# Nanobody design review: Stage 0 sporulation protein A homolog

The target is Stage 0 sporulation protein A homolog.

Target sequence: MSEYSLKILICDDSMLMRKRLKESLSLCGCFDILEATNGQAAVDIYKEESPDLVFMDLVMPIKDGITAVFEIKEFDKKAKIIIASSSGTQENLKKAIKAGAIEFIQKPWGQDQLNRIIKNFTKKEE

Starting nanobody, numbered sequentially along the chain: QVQLVESGGGMVQPGGSLRLSCAASGFTVYDVTMSWVRRAPGKGPEWVSTILSGSDITSYADSVKGRFTISRDNAKNTLYLQMNSLKPEDTALYYCTAPIEDEDYGTPSSKPYWGQGTQVTVSS

Predicted structure:
């Protein structure tokens, strides 16, 4: 009966990118979406709101995405963080894994890719 | 100021129909991706349907596909949920939501906007 809402934090300094990600997630059935515009805000909101899943951009003002992932994972070792980046290089993938991210997606994402990610995540609770 | 007001709930027998309304103010419903979410007694919130900003693209939870239709009336600035073939398990408090950016300065709201909800009860 019971696949309930995911609380999702999205973090990107681009208003356009946040809007597009919110739209894609909304089509996947996500409706509880928190936003951060920099890595420090993302860390602060994570500690206050305990989201189930985080989408984190790599390049942001004040605190970059890799540093934010590192700090969140130190706070909550079970944090589920997906890196979203315009660059899908082997180096960026390696950095994301080392920081503790569970997945890396390249911008712009495909709707089918995002659908599968969300569905797979919610199915783990069965 | 953003405000969402749901209405149209009520008591109906299984197999019946209801149309829910969500009257919006402070923004234009066509320009915002909006969703219906429901909360059954003793349960957490469950997504029902989404309509995408600037388009007629929609999506539905598997449990309501083919029975529920999301739409909007831009002249009335109102979101709708047409619910047909209602079942007892559709009994819930129904909300509309909107993930709207605050003010023109581009500062996002950290949380989406919600209405107060309208109760739908399906019982024989």
């Amino acid at each position: 009966m019971s696949e309930y809402s995911l609380k999702i934090l999205i973090c990107d300094d681009s208003m356009l990118m946040r809007k597009r990600l919110k739209e894609s997630l909304s089509l996947c059935g996500c409706f509880d979406i928190l936003e951060a515009t920099n890595g420090q805000a993302a860390v602060d909101i994570y500690k206050e709101e305990s989201p189930d899943l985080v989408f984190m951009d790599l390049v942001m003002p004040i605190k970059d995405g890799i540093t934010a992932v590192f700090e969140i994972k130190e706070f909550d070792k079970k944090a589920k963080i997906i890196i979203a980046s315009s660059s899908g290089t082997q180096e960026n993938l390696k950095k994301a894994i080392k920081a503790g991210a569970i997945e890396f997606i390249q911008k712009p994402w495909g709707q089918d890719q995002l659908n599968r990610i969300i569905k797979n995540f919610t199915k783990k609770e069965e | 100021q953003v405000q969402l007001v749901e209405s149209g709930g009520g008591m109906v027998q299984p197999g019946g129909s209801l149309r829910l309304s969500c009257a919006a103010s402070g923004f234009t419903v066509y320009d915002v991706t909006m969703s219906w979410v429901r909360r059954a007694p003793g349960k957490g919130p469950e997504w029902v349907s989404t309509i995408l900003s600037g388009s007629d693209i929609t999506s539905y939870a598997d449990s309501v596909k083919g029975r529920f239709t999301i739409s909007r009336d831009n002249a009335k600035n109102t979101l709708y949920l047409q619910m047909n073939s209602l079942k007892p398990e559709d009994t819930a408090l129904y909300y509309c939501t909107a993930p709207i950016e605050d003010e023109d300065y581009g500062t996002p709201s950290s949380k989406p906007y919600w209405g107060q909800g309208t109760q739908v009860t399906v019982s024989s």

All structures and outcomes here are computed predictions, and none comes from an experiment.

Step 1. E103D, in CDR3, leaves the ranking about where it is. Neither Glu103 nor the shorter aspartate holds a steady contact with the target, which probably explains the indifference. The starting design remains the running best.

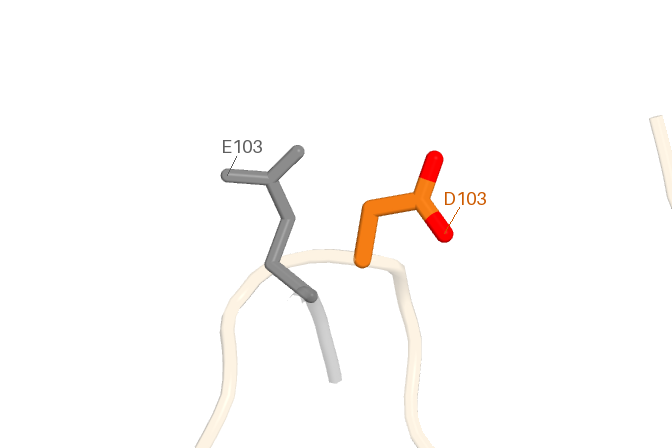
E103D is shown with the old side chain in gray and the new one in orange; target residues, blue in the close-ups, are too distant to appear here. Each close-up shows one of several predicted models, with close polar atoms joined by dashes; the description keeps to bonds found in a majority of the models.

Step 2. P99Q, in CDR3, makes the modelled interaction stronger and joins the running best. Pro99 only grazes target Lys22, whereas Gln99 hydrogen-bonds to target Ser26 and the backbone of Phe31, and also packs against Phe31. The pose shifts: binder Ser110 gains a backbone-to-backbone hydrogen bond with target Ile33, while binder Ser53 loses its bond to target Glu23. The glutamine amide plausibly helps by reaching polar groups that proline cannot satisfy.

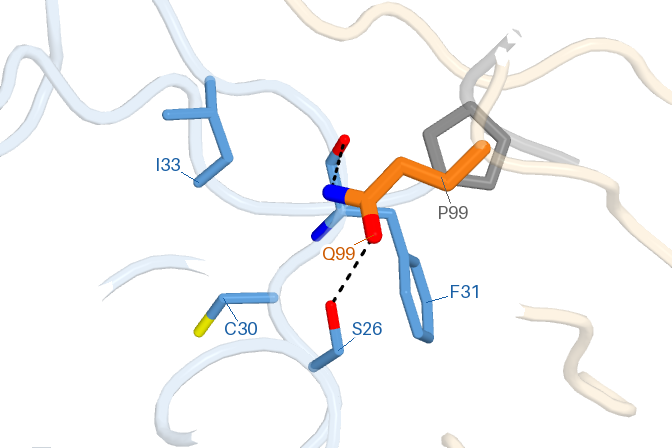
P99Q is shown with target Ser26, Cys30, Phe31 and Ile33, the old binder overlaid on the new pose.

Step 3. With P108Y, in CDR3, the design ranks about the same, so the mutation is not kept. Both residues rest against target Glu35, and Tyr108 adds a hydrogen bond between their backbones. That extra bond brings no clear benefit in this design.

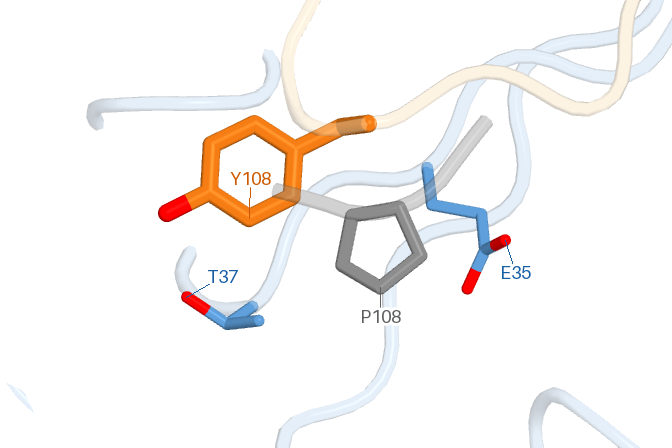
P108Y is shown beside target Glu35 and Thr37.

Step 4. K111S, in CDR3, ranks lower and is dropped. Lys111 brushes target Phe31, Asp32 and Leu34, while serine keeps no steady contact. The binder shifts, breaking the salt bridge from its Asp62 to target Lys119 and the bond from its Gln99 to the target Phe31 backbone. A long, positive side chain near the acidic Asp32 may help set the pose even with little direct contact.

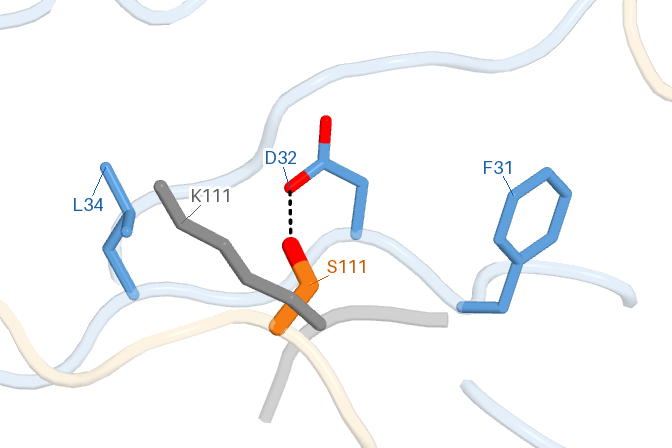
K111S is shown with target Phe31, Asp32 and Leu34.

Step 5. L52F, in CDR2, leaves the design far less likely to bind, by the model, and leucine stays. Leu52 lies against Glu23 and Leu27 on a target helix. The phenylalanine variant cannot be placed reliably, so its contacts are unknown. One possibility is that the rigid ring is too large for the space leucine fills.

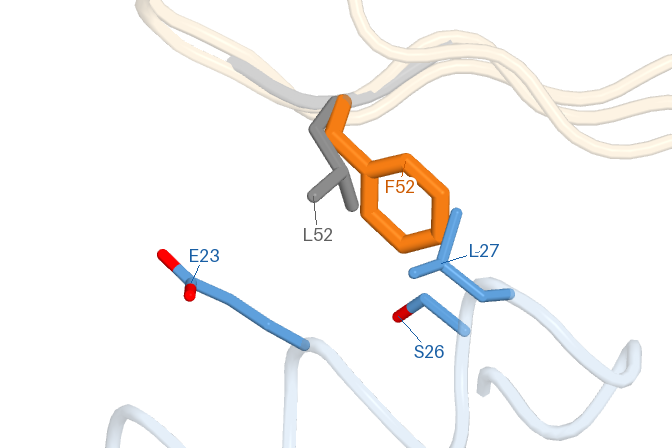
L52F is shown with target Glu23, Ser26 and Leu27, the variant overlaid on the earlier design's pose.

Step 6. S35N, in CDR1, makes little difference to the modelled interaction and is not carried forward. Serine and asparagine both touch target Phe31. As the pose shifts, binder Lys111 gains a salt bridge to target Glu49, while binder Asp62 loses its bridge to target Lys119. Some packing is traded too, and the gains and losses may cancel.

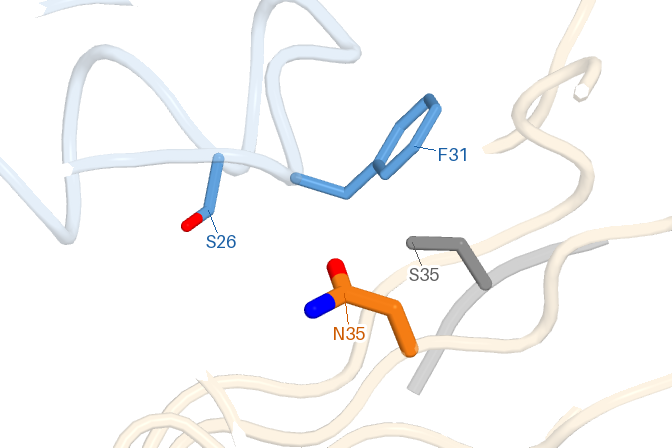
S35N is shown beside target Ser26 and Phe31.

Step 7. The modelled interaction gets weaker with K111H, and the running best keeps its CDR3 lysine. Histidine makes more definite contacts than lysine does, packing against target Leu34 and hydrogen-bonding to Glu49. However, the pose moves, and binder Ser110 loses its backbone bond to target Ile33. The local gains apparently fail to make up for that rearrangement, or for histidine being mostly uncharged.

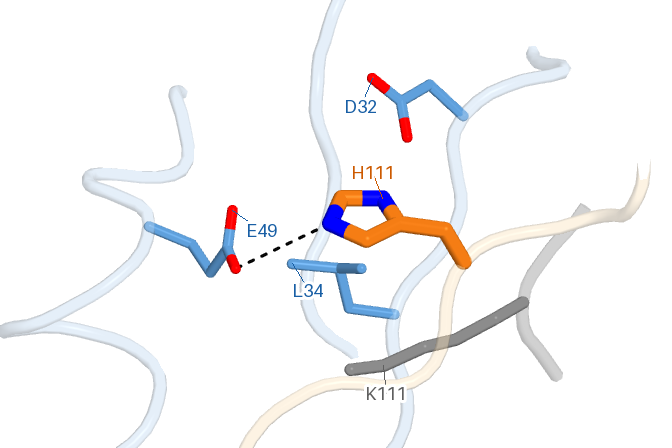
K111H is shown with target Asp32, Leu34 and Glu49, the old binder overlaid on the new pose.

Step 8. T33A, in CDR1, ranks below the running best and is discarded. Thr33 makes only glancing contact with target Ser26, as alanine does with target Glu23. In the shifted pose, binder Trp47 comes away from target Leu27 and Cys28, although binder Ser53 regains its bond to Glu23. Threonine's own contacts explain little, so its role may be to support the pose indirectly.

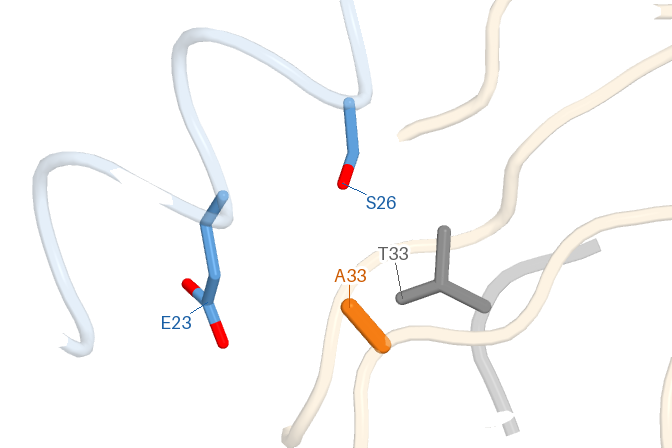
T33A is shown with target Glu23 and Ser26.

Step 9. S59T, in CDR2, makes the modelled interaction much weaker and is rejected. Both serine and threonine pack against target Leu27 and hydrogen-bond to its backbone, so the contacts do not explain the drop. The added methyl group may be hard to accommodate while the hydroxyl holds that bond.

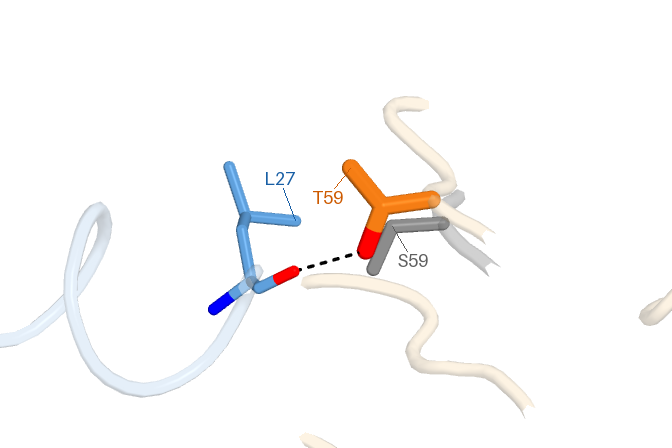
S59T is shown beside target Leu27.

Step 10. After P112M, in CDR3, the model rates the design less likely to bind, so proline stays. Pro112 sits against target Phe31 and Asp32, but methionine keeps only Phe31. Binder Gln99 also loses its hydrogen bond to target Ser26. Proline's rigid ring may hold the loop in a shape that a flexible side chain cannot maintain.

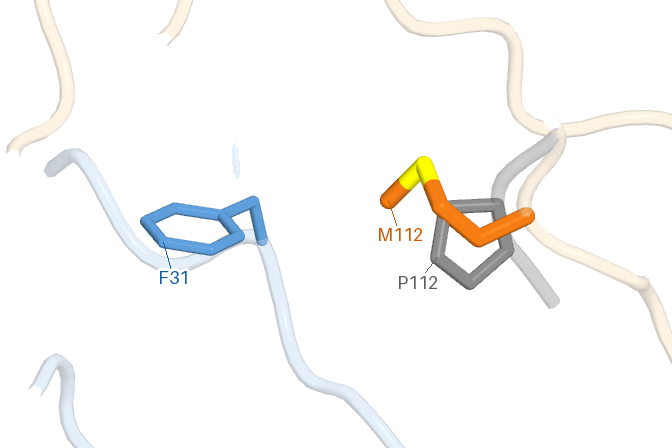
P112M is shown with target Phe31, the old binder overlaid on the new pose.

Step 11. S59A lowers the ranking, leaving the running best unchanged. Alanine at this CDR2 position still touches target Leu27 but has no hydroxyl to bond to its backbone. The missing bond is a likely cause, though the backbone pairing of binder Ser110 with target Ile33 also disappears.

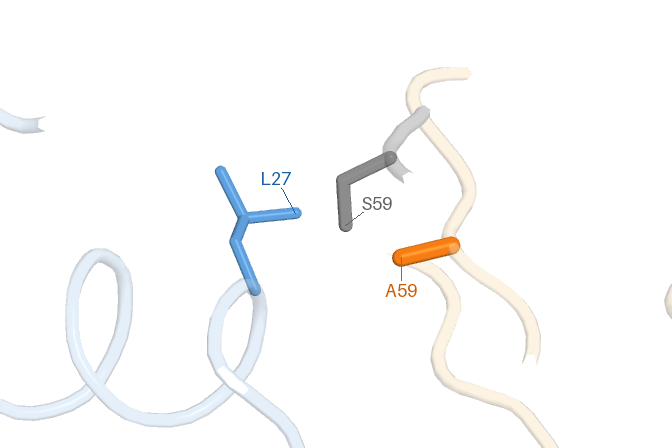
S59A is shown beside target Leu27.

Step 12. T107I, in CDR3, ranks far higher and joins P99Q in the running best. Thr107 only skims target Glu35, whereas isoleucine packs against Ile45 on a target helix. Neighbouring binder Pro108 also gains a backbone hydrogen bond with Glu35. The hydrophobic side chain probably buries nonpolar surface and helps settle the loop along the target strand.

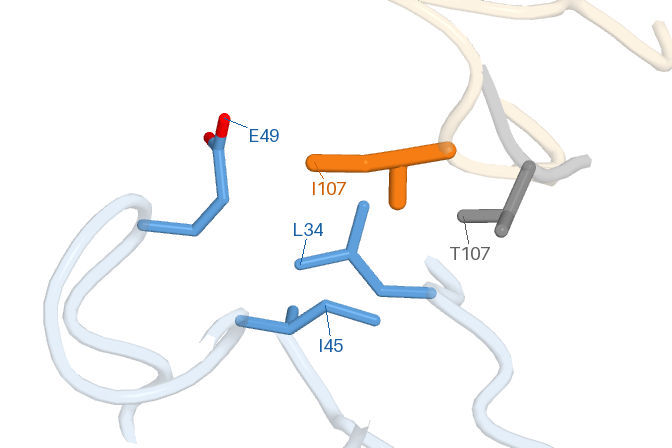
T107I is shown with target Leu34, Ile45 and Glu49, the old binder overlaid on the new pose.

Step 13. K111I, in CDR3, greatly weakens the modelled interaction and is dropped. In the running best, Lys111 now forms a salt bridge with target Asp32; isoleucine cannot, and merely grazes target Ile33. The pose shifts, and binder Arg39 loses its salt bridge to target Glu3. A branched, uncharged side chain seems poorly suited to a spot beside an aspartate.

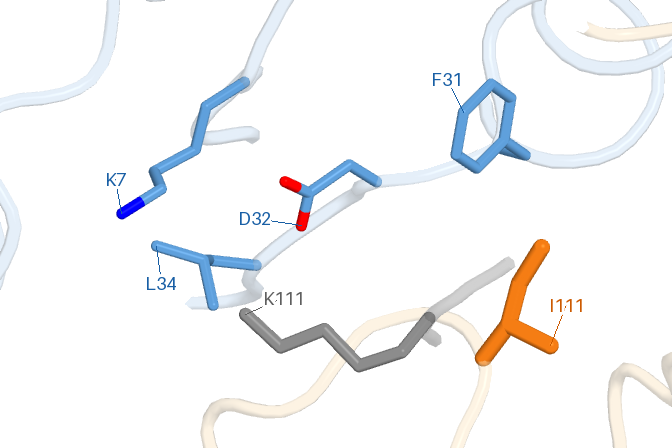
K111I is shown with target Lys7, Phe31, Asp32 and Leu34.

Step 14. P108Y, tried again in CDR3, makes the design more likely to bind, by the model, and enters the running best. Proline and tyrosine both pack against target Glu35 and share a backbone hydrogen bond with it, so the contacts do not account for the gain. Only T107I separates this design from that of step 3, suggesting that tyrosine helps once Ile107 has positioned the loop.

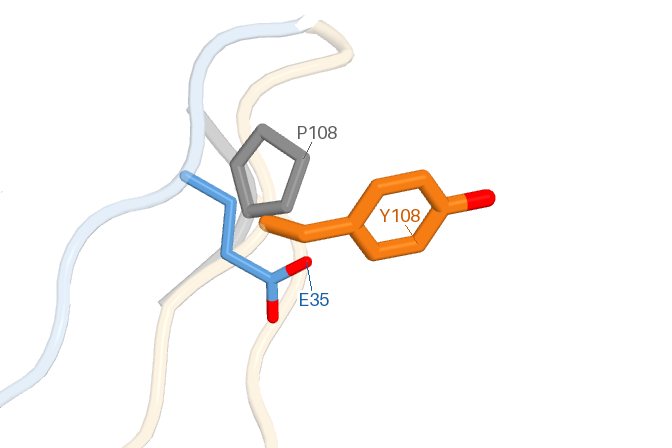
P108Y is shown beside target Glu35.

Step 15. With S59Y, in CDR2, the design ranks lower, and serine is retained. Tyrosine keeps the packing against target Leu27 but loses the bond to its backbone, and binder Trp47 parts from target Cys28 and Gly29. The ring probably carries its hydroxyl too far out to stand in for serine's.

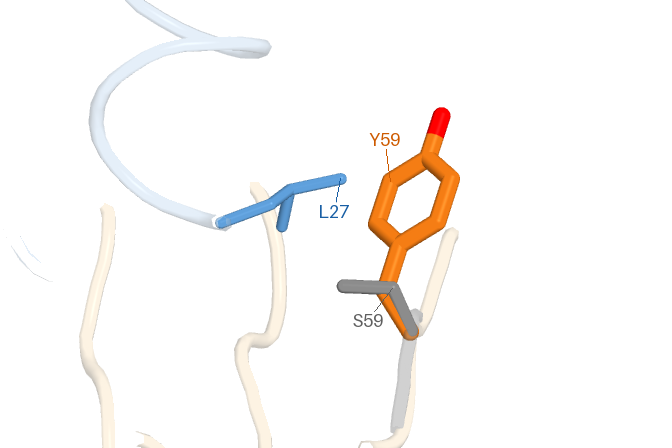
S59Y is shown with target Leu27, the old binder overlaid on the new pose.

Step 16. K111R, in CDR3, ranks about level with the running best and is not adopted. Lys111 bridges to target Asp32 but also lies near the like-charged target Lys7; arginine only brushes target Phe31 and Asp32. Since serine, histidine and isoleucine all rank lower here, length and positive charge appear to matter more than that particular salt bridge.

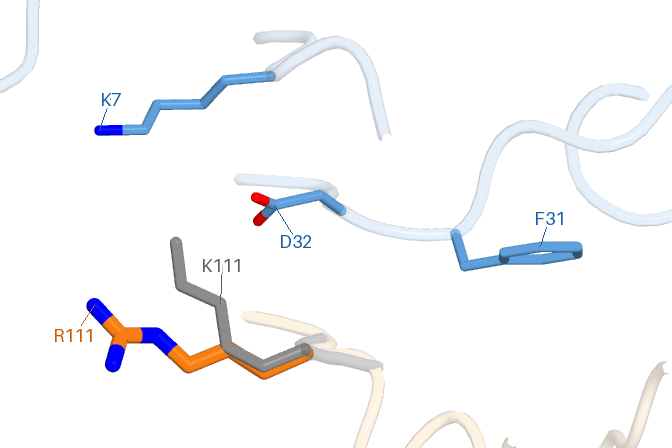
K111R is shown with target Lys7, Phe31 and Asp32.

The best design overall carries P99Q, T107I and P108Y. It ranks far higher than the start, and its interface is predicted with confidence.

Final sequence: QVQLVESGGGMVQPGGSLRLSCAASGFTVYDVTMSWVRRAPGKGPEWVSTILSGSDITSYADSVKGRFTISRDNAKNTLYLQMNSLKPEDTALYYCTAQIEDEDYGIYSSKPYWGQGTQVTVSS

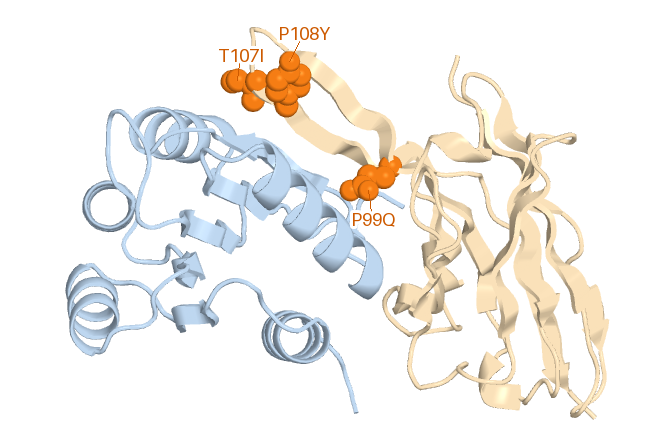
The final complex is shown with the target in pale blue, the binder in pale orange and the side chains changed by P99Q, T107I and P108Y as orange spheres.

The predictions favor a CDR3 that follows the target from Phe31 to Glu35 and hydrogen-bonds to its backbone. On the binder, that means glutamine at 99 reaching target Ser26 and Phe31, with the backbones of 108 and 110 paired to target Glu35 and Ile33. Hydrophobic isoleucine at 107 gives the largest gain, although its contact with target Ile45 is not evident in the final model, and tyrosine at 108 helps only alongside it. The model also prefers a long, positive residue at 111 and proline at 112.

Against the target helix, the predictions favor leucine at binder position 52 and serine at 59, whose small side chain bonds to the target Leu27 backbone. Threonine is preferred to alanine at binder position 33. Binder Trp47, Thr50 and Ile57 also pack around target Leu27, and binder Arg39, Asp62 and Glu101 form salt bridges with target Glu3, Lys119 and Lys22, respectively, but no step mutates them. By the model, the changes to avoid are phenylalanine at 52, an uncharged residue at 111, flexible methionine at 112, and replacing Ser59, even with something as similar as threonine.